Researcher: What surface does this nanobody cover on its target, a PqqD family protein from Enterococcus?

The target sequence is: MKLNKAISYEKLGNTIYLSSDEGIFLLENEVATYIFDLLTKEQTIKEIKLKVKEKFSHANELTKEGTDLFIENFLTDLSKRSIVC

The starting nanobody is: QLQLVESGGGLVQPGGSLRLSCEASGFTFSNYNFGWYRQAPGKQRELVAFIDTDANTIYADSVKGRFTISRDNAKNTVYLQMNSLRPEDTAIYYCATRPRGYIRLLGEFDYWGKGTPVTVSS

Computed backbone of the complex, before any changes:
Amino acid sequence: MKLNKAISYEKLGNTIYLSSDEGIFLLENEVATYIFDLLTKEQTIKEIKLKVKEKFSHANELTKEGTDLFIENFLTDLSKRSIVC
Amino acid sequence: QLQLVESGGGLVQPGGSLRLSCEASGFTFSNYNFGWYRQAPGKQRELVAFIDTDANTIYADSVKGRFTISRDNAKNTVYLQMNSLRPEDTAIYYCATRPRGYIRLLGEFDYWGKGTPVTVSS
Repeated sequence: MKLNKAISYEKLGNTIYLSSDEGIFLLENEVATYIFDLLTKEQTIKEIKLKVKEKFSHANELTKEGTDLFIENFLTDLSKRSIVC
Repeated sequence: QLQLVESGGGLVQPGGSLRLSCEASGFTFSNYNFGWYRQAPGKQRELVAFIDTDANTIYADSVKGRFTISRDNAKNTVYLQMNSLRPEDTAIYYCATRPRGYIRLLGEFDYWGKGTPVTVSS
């Protein structure tokens, strides 16, 4: 999966602004913005999960199961909104 | 406990200026996004200006170049500087806020002030 080529976006500080048919969306979380950066290239869900866990290995209170659920829900939301394909 | 109190509204002539303030309390101000909305009689409420936690801004086309949103984290206050006012700017102006989110639509807000009236008339 990767970003839909029809999506326009801009990084402003710690926030990504996405232009879509539904309007402008804000991604304001560092995990969400990291996943978005990965999706500039083709990724599998398994690769995304591994890279997120490696990048945020010092994020102390999240379980590996909680992180996987977050990633799955986030990617599902992006797909439903046609932000990824 | 979460409160937004708008002030600075009033009567002004066309071409004049006003500065609206929104004083916020009951939350960690620096973690919240803010918007100014307006509602004219008989019209739908519309987003006028938006400011994120890093002070990046977005404006409605109808106010670009005339209105400036800003924030002062030390004073827990958001401002709307309104210049070159027109009769069409007459409305009740509302401050709105929401915390940072993973993915949120620009015009999506959780908390609202009571509003401050602005009248632009000769």

Modeller: It covers several strands, their connecting loops and part of a neighbouring helical surface. Its CDR3 loop pairs with one strand through backbone hydrogen bonds, while CDR2 rests alongside. Numbering is sequential along each chain and follows no antibody scheme. Every structure and outcome we discuss is a computational prediction, with no measurement behind it. Each round is compared with the parent sequence, meaning the best design up to that point.

Researcher: What does Arg100→His do in CDR3?

Modeller: It is strongly disfavored by the calculation. The binder's Arg100 lies against target Glu28 and hydrogen-bonds to its backbone. Histidine is shorter and mostly neutral, and may fit this spot poorly, but the variant has no reliable bound structure to confirm that.

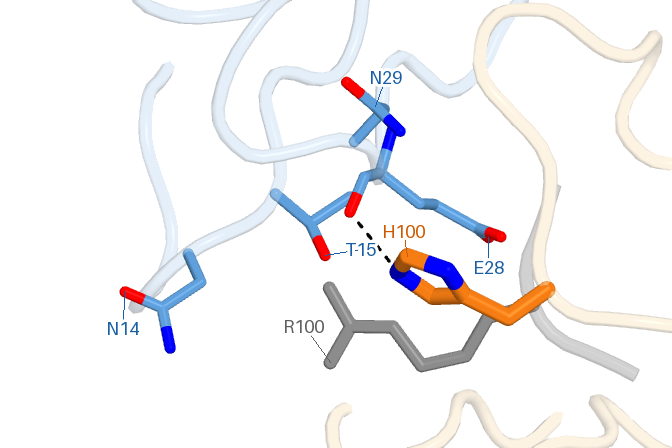
Arg100→His near target Glu28 and Asn29, with the old side chain gray, the new one orange and target residues blue. In every panel, a dashed line is a polar contact in that particular model; the description keeps to bonds found in a majority of the models.

Researcher: And a larger ring, Arg100→Tyr?

Modeller: That is predicted to be damaging too, though less severely. Tyrosine's place on the target is uncertain. An aromatic ring may struggle to reproduce arginine's fit against target Glu28.

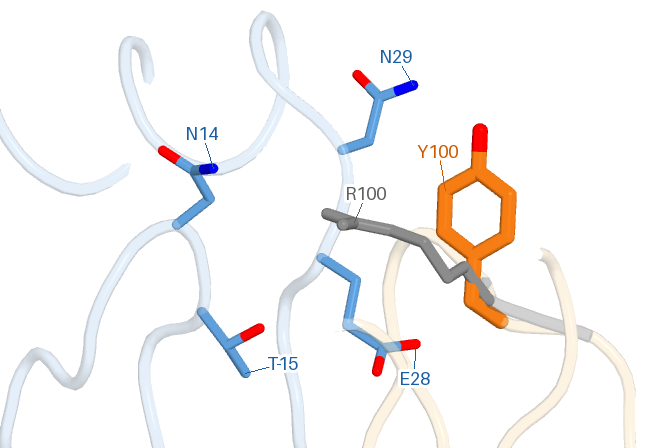
Arg100→Tyr beside target Asn14, Thr15, Glu28 and Asn29.

Researcher: What about Arg100→Ser together with Gly101→Ser?

Modeller: The calculation disfavors the pair. In the parent sequence both positions touch target Glu28, with Gly101 bonding to it backbone to backbone. Glycine allows backbone angles that serine adopts less easily, which could matter here, but the variant cannot be placed reliably and the two effects cannot be separated.

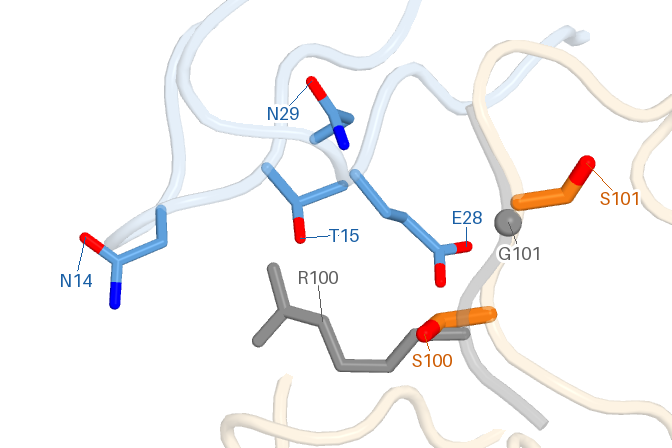
Arg100→Ser and Gly101→Ser near target Glu28 and Asn29.

Researcher: How does Ile58→Ser fare, over in CDR2?

Modeller: It is predicted to be tolerated, with about the same standing. Isoleucine rests on target Tyr17 and Ile24, whereas the small, polar serine makes no lasting contact. That hydrophobic patch therefore seems to contribute little. The starting design remains the parent sequence.

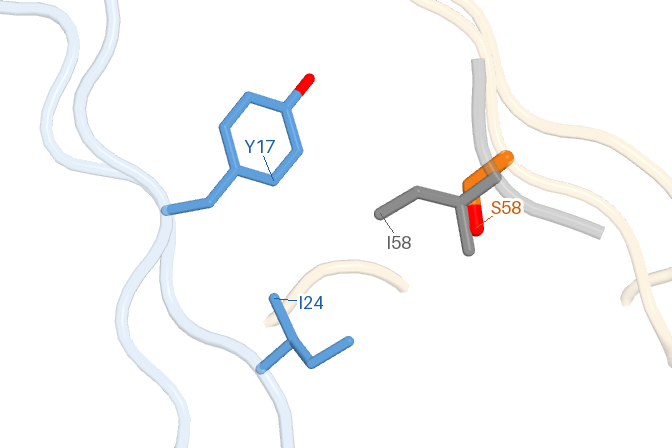
Ile58→Ser beside target Tyr17 and Ile24.

Researcher: Suppose a round combines Asn33→Val in CDR1 with Pro99→Arg and Ile103→Phe in CDR3.

Modeller: The combination is favored by the calculation and becomes the parent sequence. Where Ile103 touches target Phe25, Phe103 reaches target Leu27, Phe74, Asp77, Leu78, Arg81 and Ile83, and its backbone bonds to that of target Leu26. A broad ring plausibly suits this largely hydrophobic pocket between strand and helix.

Val33 loses asparagine's hydrogen bond to target Glu28 and only grazes it, while the binder's unchanged Arg98 gains a salt bridge to that glutamate. Position 99 goes from a marginal touch to no consistent contact. This round alone cannot divide the credit among the substitutions.

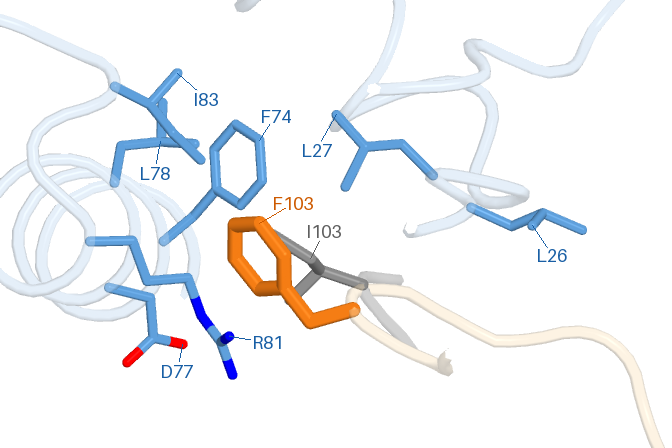
Ile103→Phe among target Leu27, Phe74, Asp77, Leu78, Arg81 and Ile83.

Researcher: What happens with Leu106→Arg, further along CDR3?

Modeller: It is predicted to be damaging. Both residues pair with the backbone of target Ile24 and lie against target Ile24 and Leu26, so the contacts do not explain the difference. One possibility is that a charged side chain suits these nonpolar neighbours less well.

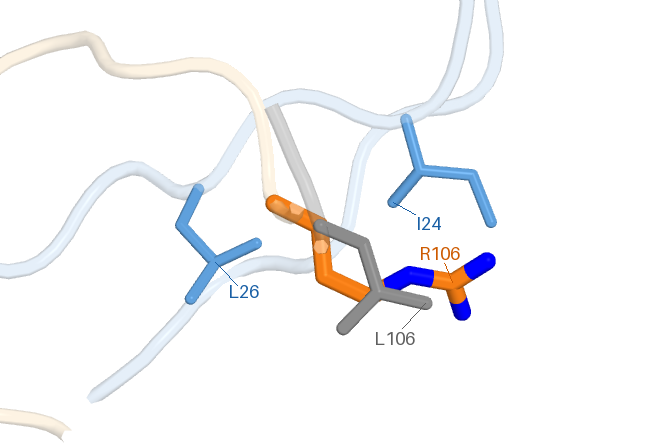
Leu106→Arg next to target Ile24 and Leu26.

Researcher: And Arg100→Gly with Leu105→Tyr?

Modeller: The calculation strongly disfavors them. In the parent sequence, Arg100 leans on target Glu28 and Leu105 covers target Gly23 and Phe25; the variant has no dependable placement. Glycine might loosen the loop, or tyrosine might crowd the strand.

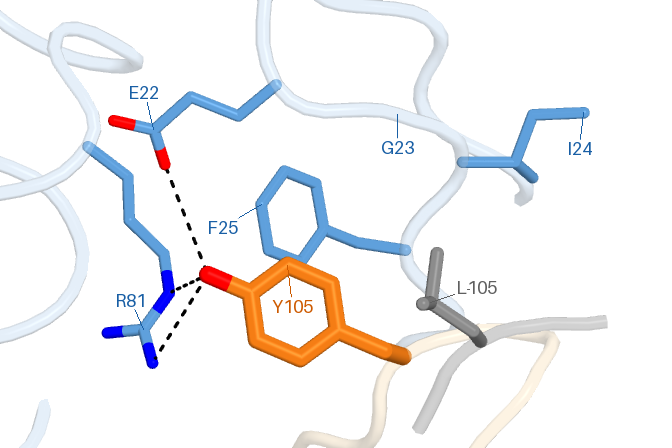
Leu105→Tyr near target Glu22, Gly23, Phe25 and Arg81.

Researcher: What does Arg98→His do on its own?

Modeller: That single substitution is predicted to be very damaging. Arg98, near the beginning of CDR3, supplies the salt bridge to target Glu28, and with histidine no convincing complex emerges. Histidine has less reach and usually no charge, so I infer that the charge pair is an important anchor.

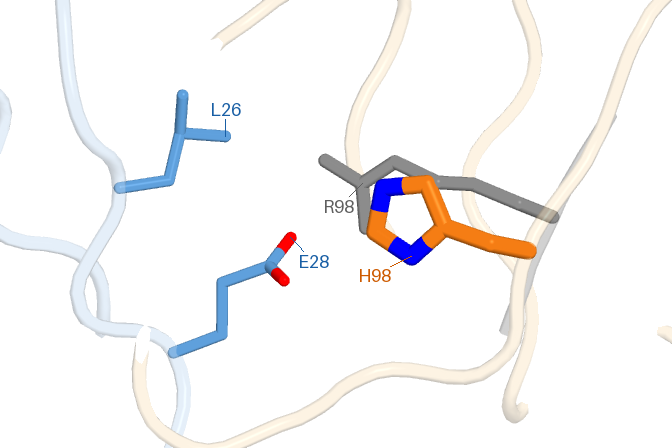
Arg98→His beside target Leu26 and Glu28.

Researcher: What if Arg98→His comes with Arg100→Tyr and Phe103→Glu?

Modeller: This is also heavily disfavored. It alters two binder residues that touch target Glu28, and replaces the pocket's ring with a carboxylate, which would be costly to bury near target Asp77. The bound arrangement is unresolved, and Arg98→His alone already gives a large predicted loss, so the others' share is unknown.

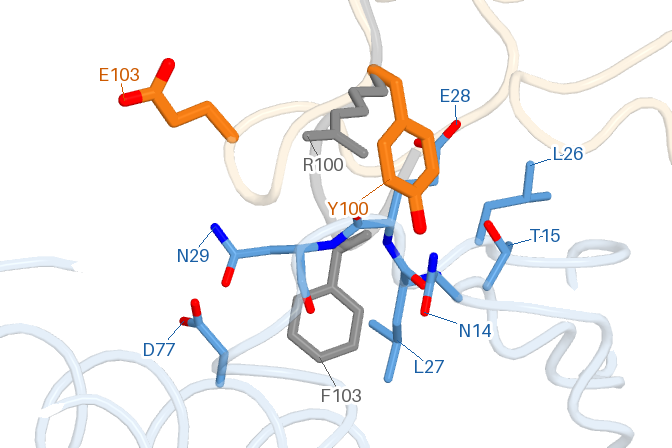
Phe103→Glu and Arg100→Tyr, laid onto the parent sequence's pose, near target Leu27, Glu28 and Asp77.

Researcher: How about Phe103→Asn alone?

Modeller: The calculation disfavors it. Asparagine still touches target Leu27 and Phe74, but loses target Asp77, Leu78, Arg81 and Ile83, along with the backbone bond to target Leu26. A small polar amide probably leaves the pocket underfilled.

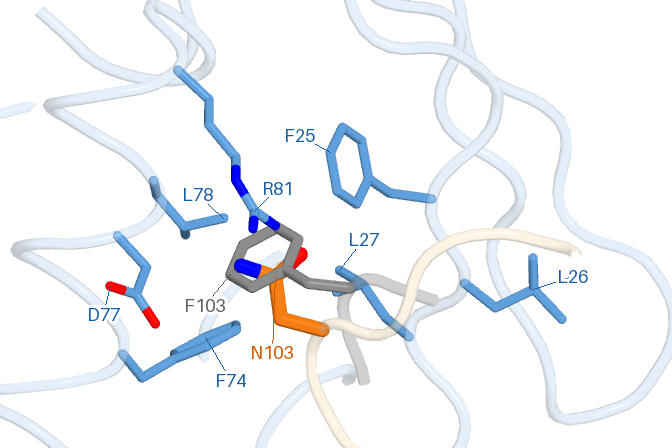
Phe103→Asn among target Leu27, Phe74, Asp77, Leu78 and Arg81.

Researcher: Take three neighbours at once: Tyr102→Lys, Phe103→Tyr and Arg104→Leu.

Modeller: Together they are predicted to be highly damaging. In the parent sequence, Tyr102 lies against target Leu27, Phe70 and Phe74, Phe103 fills the pocket, and Arg104 pairs with the backbone of target Leu26. Bringing a charge and a new hydroxyl to this nonpolar surface could be costly, but without a trustworthy model of the variant no one substitution can be blamed.

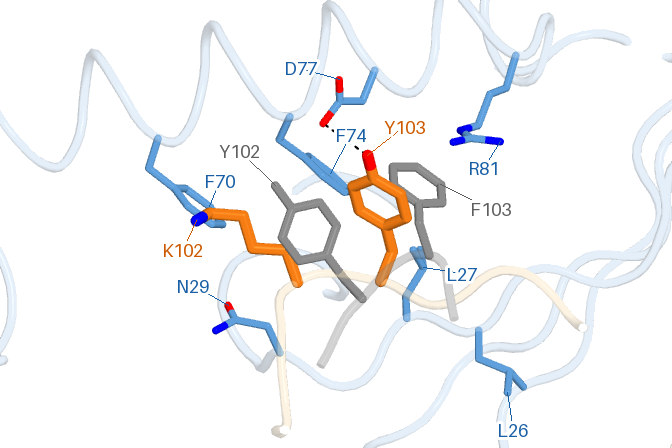
Tyr102→Lys and Phe103→Tyr near target Leu27, Phe70, Phe74 and Asp77.

Researcher: What about Asp54→Ser and Asn56→Arg in CDR2, plus Gly101→Asn?

Modeller: That set is strongly disfavored by the calculation. Binder Asp54 hydrogen-bonds to the backbone of target Asn14, Asn56 touches target Leu12, and Gly101 holds target Glu28 through its backbone. What the replacements touch is unclear. Another loss involving Gly101 hints that glycine matters, although other substitutions accompany it again.

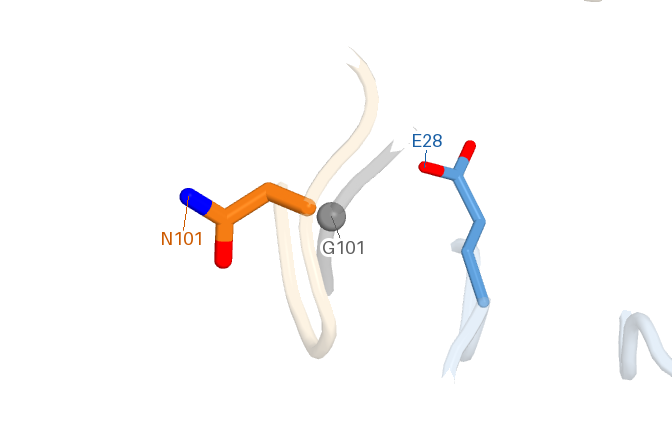
Gly101→Asn beside target Glu28.

Researcher: How does Tyr102→Met compare?

Modeller: It is predicted to be advantageous and is carried into the parent sequence. Methionine keeps the contact with target Phe74, and trades target Leu27 and Phe70 for Asn29, Ala32 and Glu65. Its flexible, nonpolar chain may settle between the loop and helices more easily than a rigid ring.

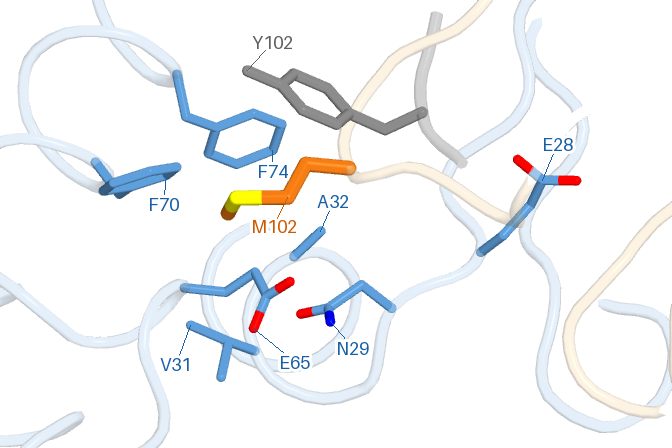
Tyr102→Met among target Asn29, Ala32, Glu65, Phe70 and Phe74.

Researcher: And Ala55→Gly in CDR2, combined with Met102→Tyr?

Modeller: The calculation disfavors this round. Neither residue at position 55 makes a stable contact. The returning tyrosine touches target Asn29, Phe70 and Phe74 and hydrogen-bonds to target Asp77, but lacks methionine's contacts with target Ala32 and Glu65. This agrees with the previous round and shows that an added hydrogen bond need not improve a design, though glycine may have its own cost.

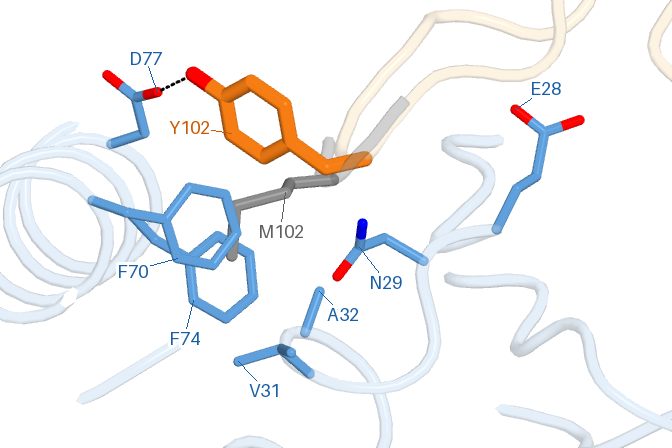
Met102→Tyr among target Asn29, Phe70, Phe74 and Asp77.

Researcher: What does Arg100→Asn do?

Modeller: It is predicted to be damaging. Asparagine rests against target Glu28 just as arginine does, so the contacts leave this result unexplained.

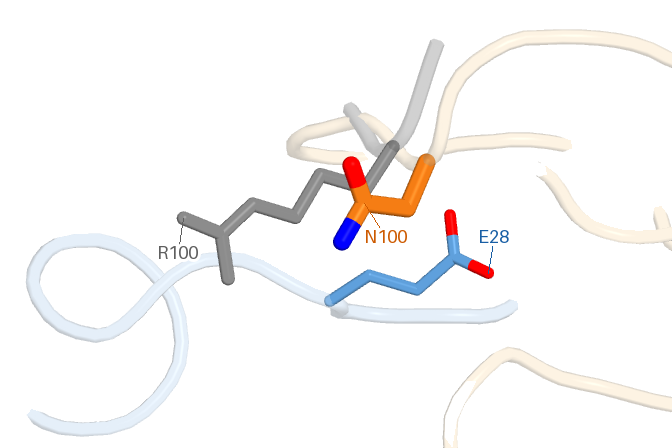
Arg100→Asn next to target Glu28.

Researcher: And Arg100→Pro with Leu105→Arg?

Modeller: The calculation favors the pair, and both enter the parent sequence. Proline keeps the contact with target Glu28 and may steady the loop, so a positive charge at position 100 is evidently not required here. Arg105 retains target Phe25, gives up target Gly23 and adds a hydrogen bond to the backbone of target Glu22. The gain comes despite the like charge of target Arg81 nearby, and either substitution could be responsible.

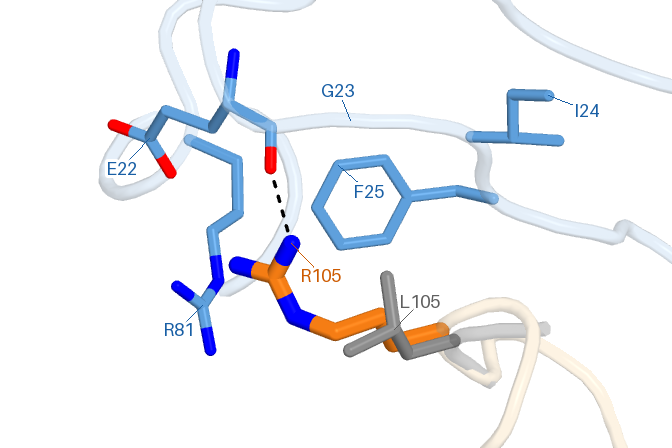
Leu105→Arg near target Glu22, Gly23, Phe25 and Arg81.

Researcher: On that background, what about Arg98→His with Arg105→Thr?

Modeller: They are predicted to be severely damaging. The variant removes the arginines that engage target Glu28 and the backbone of target Glu22, and finds no well-defined position on the target. The earlier result for Arg98→His suggests it could account for this alone, so we learn little about threonine.

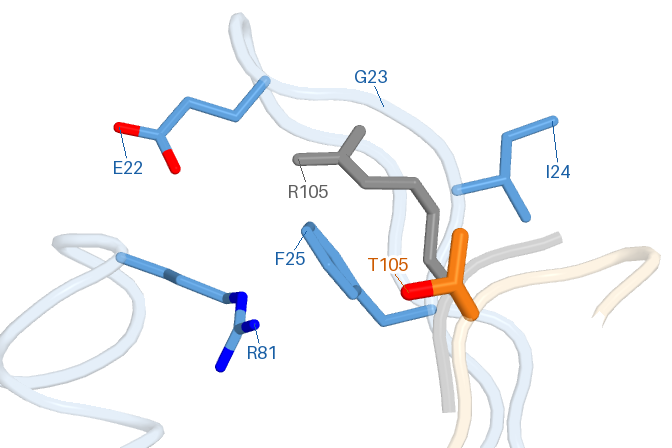
Arg105→Thr near target Glu22, Phe25 and Arg81.

Researcher: What follows from Phe103→Gly?

Modeller: It is strongly disfavored. In this parent sequence the ring touches target Phe25, Leu27, Phe74, Asp77, Leu78, Arg81 and Ile83. Glycine's backbone hydrogen-bonds to target Leu26 and Arg81, but all that packing disappears. As with asparagine, the likely cost is an unfilled pocket, and backbone bonds do not appear to compensate.

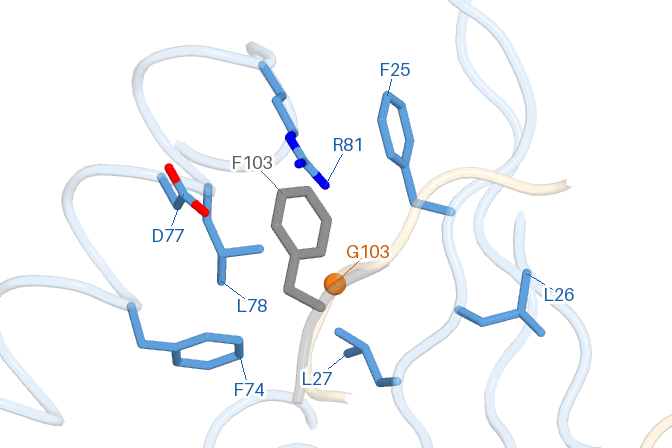
Phe103→Gly among target Phe25, Leu27, Phe74, Leu78, Arg81 and Ile83.

Researcher: And Ile58→Met?

Modeller: It is predicted to be tolerated, with no clear change, and the parent sequence keeps isoleucine. Both side chains lie on target Tyr17. Together with the serine result, this suggests a permissive position.

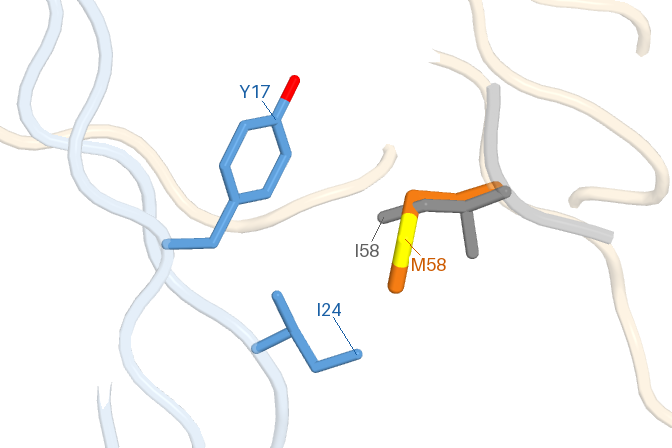
Ile58→Met beside target Tyr17 and Ile24.

Researcher: Which design ranks highest overall?

Modeller: The one carrying Asn33→Val, Pro99→Arg, Arg100→Pro, Tyr102→Met, Ile103→Phe and Leu105→Arg. The calculation favors it greatly over the start, and its interface is predicted with confidence.

Its sequence is: QLQLVESGGGLVQPGGSLRLSCEASGFTFSNYVFGWYRQAPGKQRELVAFIDTDANTIYADSVKGRFTISRDNAKNTVYLQMNSLRPEDTAIYYCATRRPGMFRRLGEFDYWGKGTPVTVSS

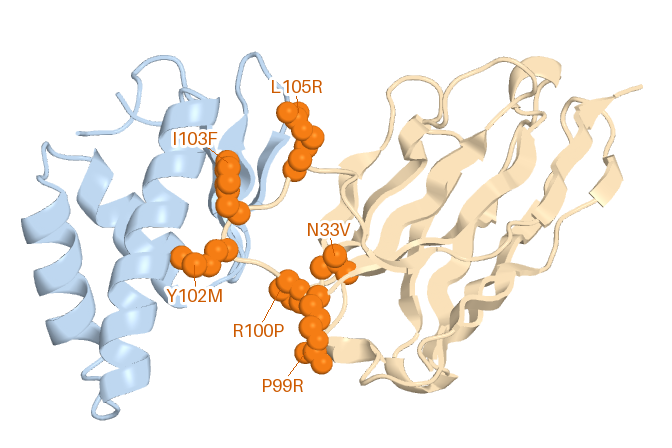
The whole final complex, with the target pale blue, the binder pale orange and side chains that differ from the start as orange spheres.

Researcher: What does this target want from a binder, then?

Modeller: The predictions favor a CDR3 whose backbone pairs with target Glu28, Leu26 and Ile24 through binder positions 101, 104 and 106. The clearest side-chain preferences are arginine at 98, for the salt bridge to target Glu28, and phenylalanine at 103, for the pocket around target Leu27, Phe74 and Leu78. Flexible, nonpolar methionine is favored over tyrosine at binder position 102, and leucine over arginine at 106. Pro100 and Arg105 are supported as a pair, and keeping Gly101 looks prudent. CDR2 covers target Leu12, Tyr17 and Leu26, with room for variation at binder position 58.

The predictions argue against histidine at 98, small or polar replacements at 103, and histidine, tyrosine or asparagine in place of arginine at 100.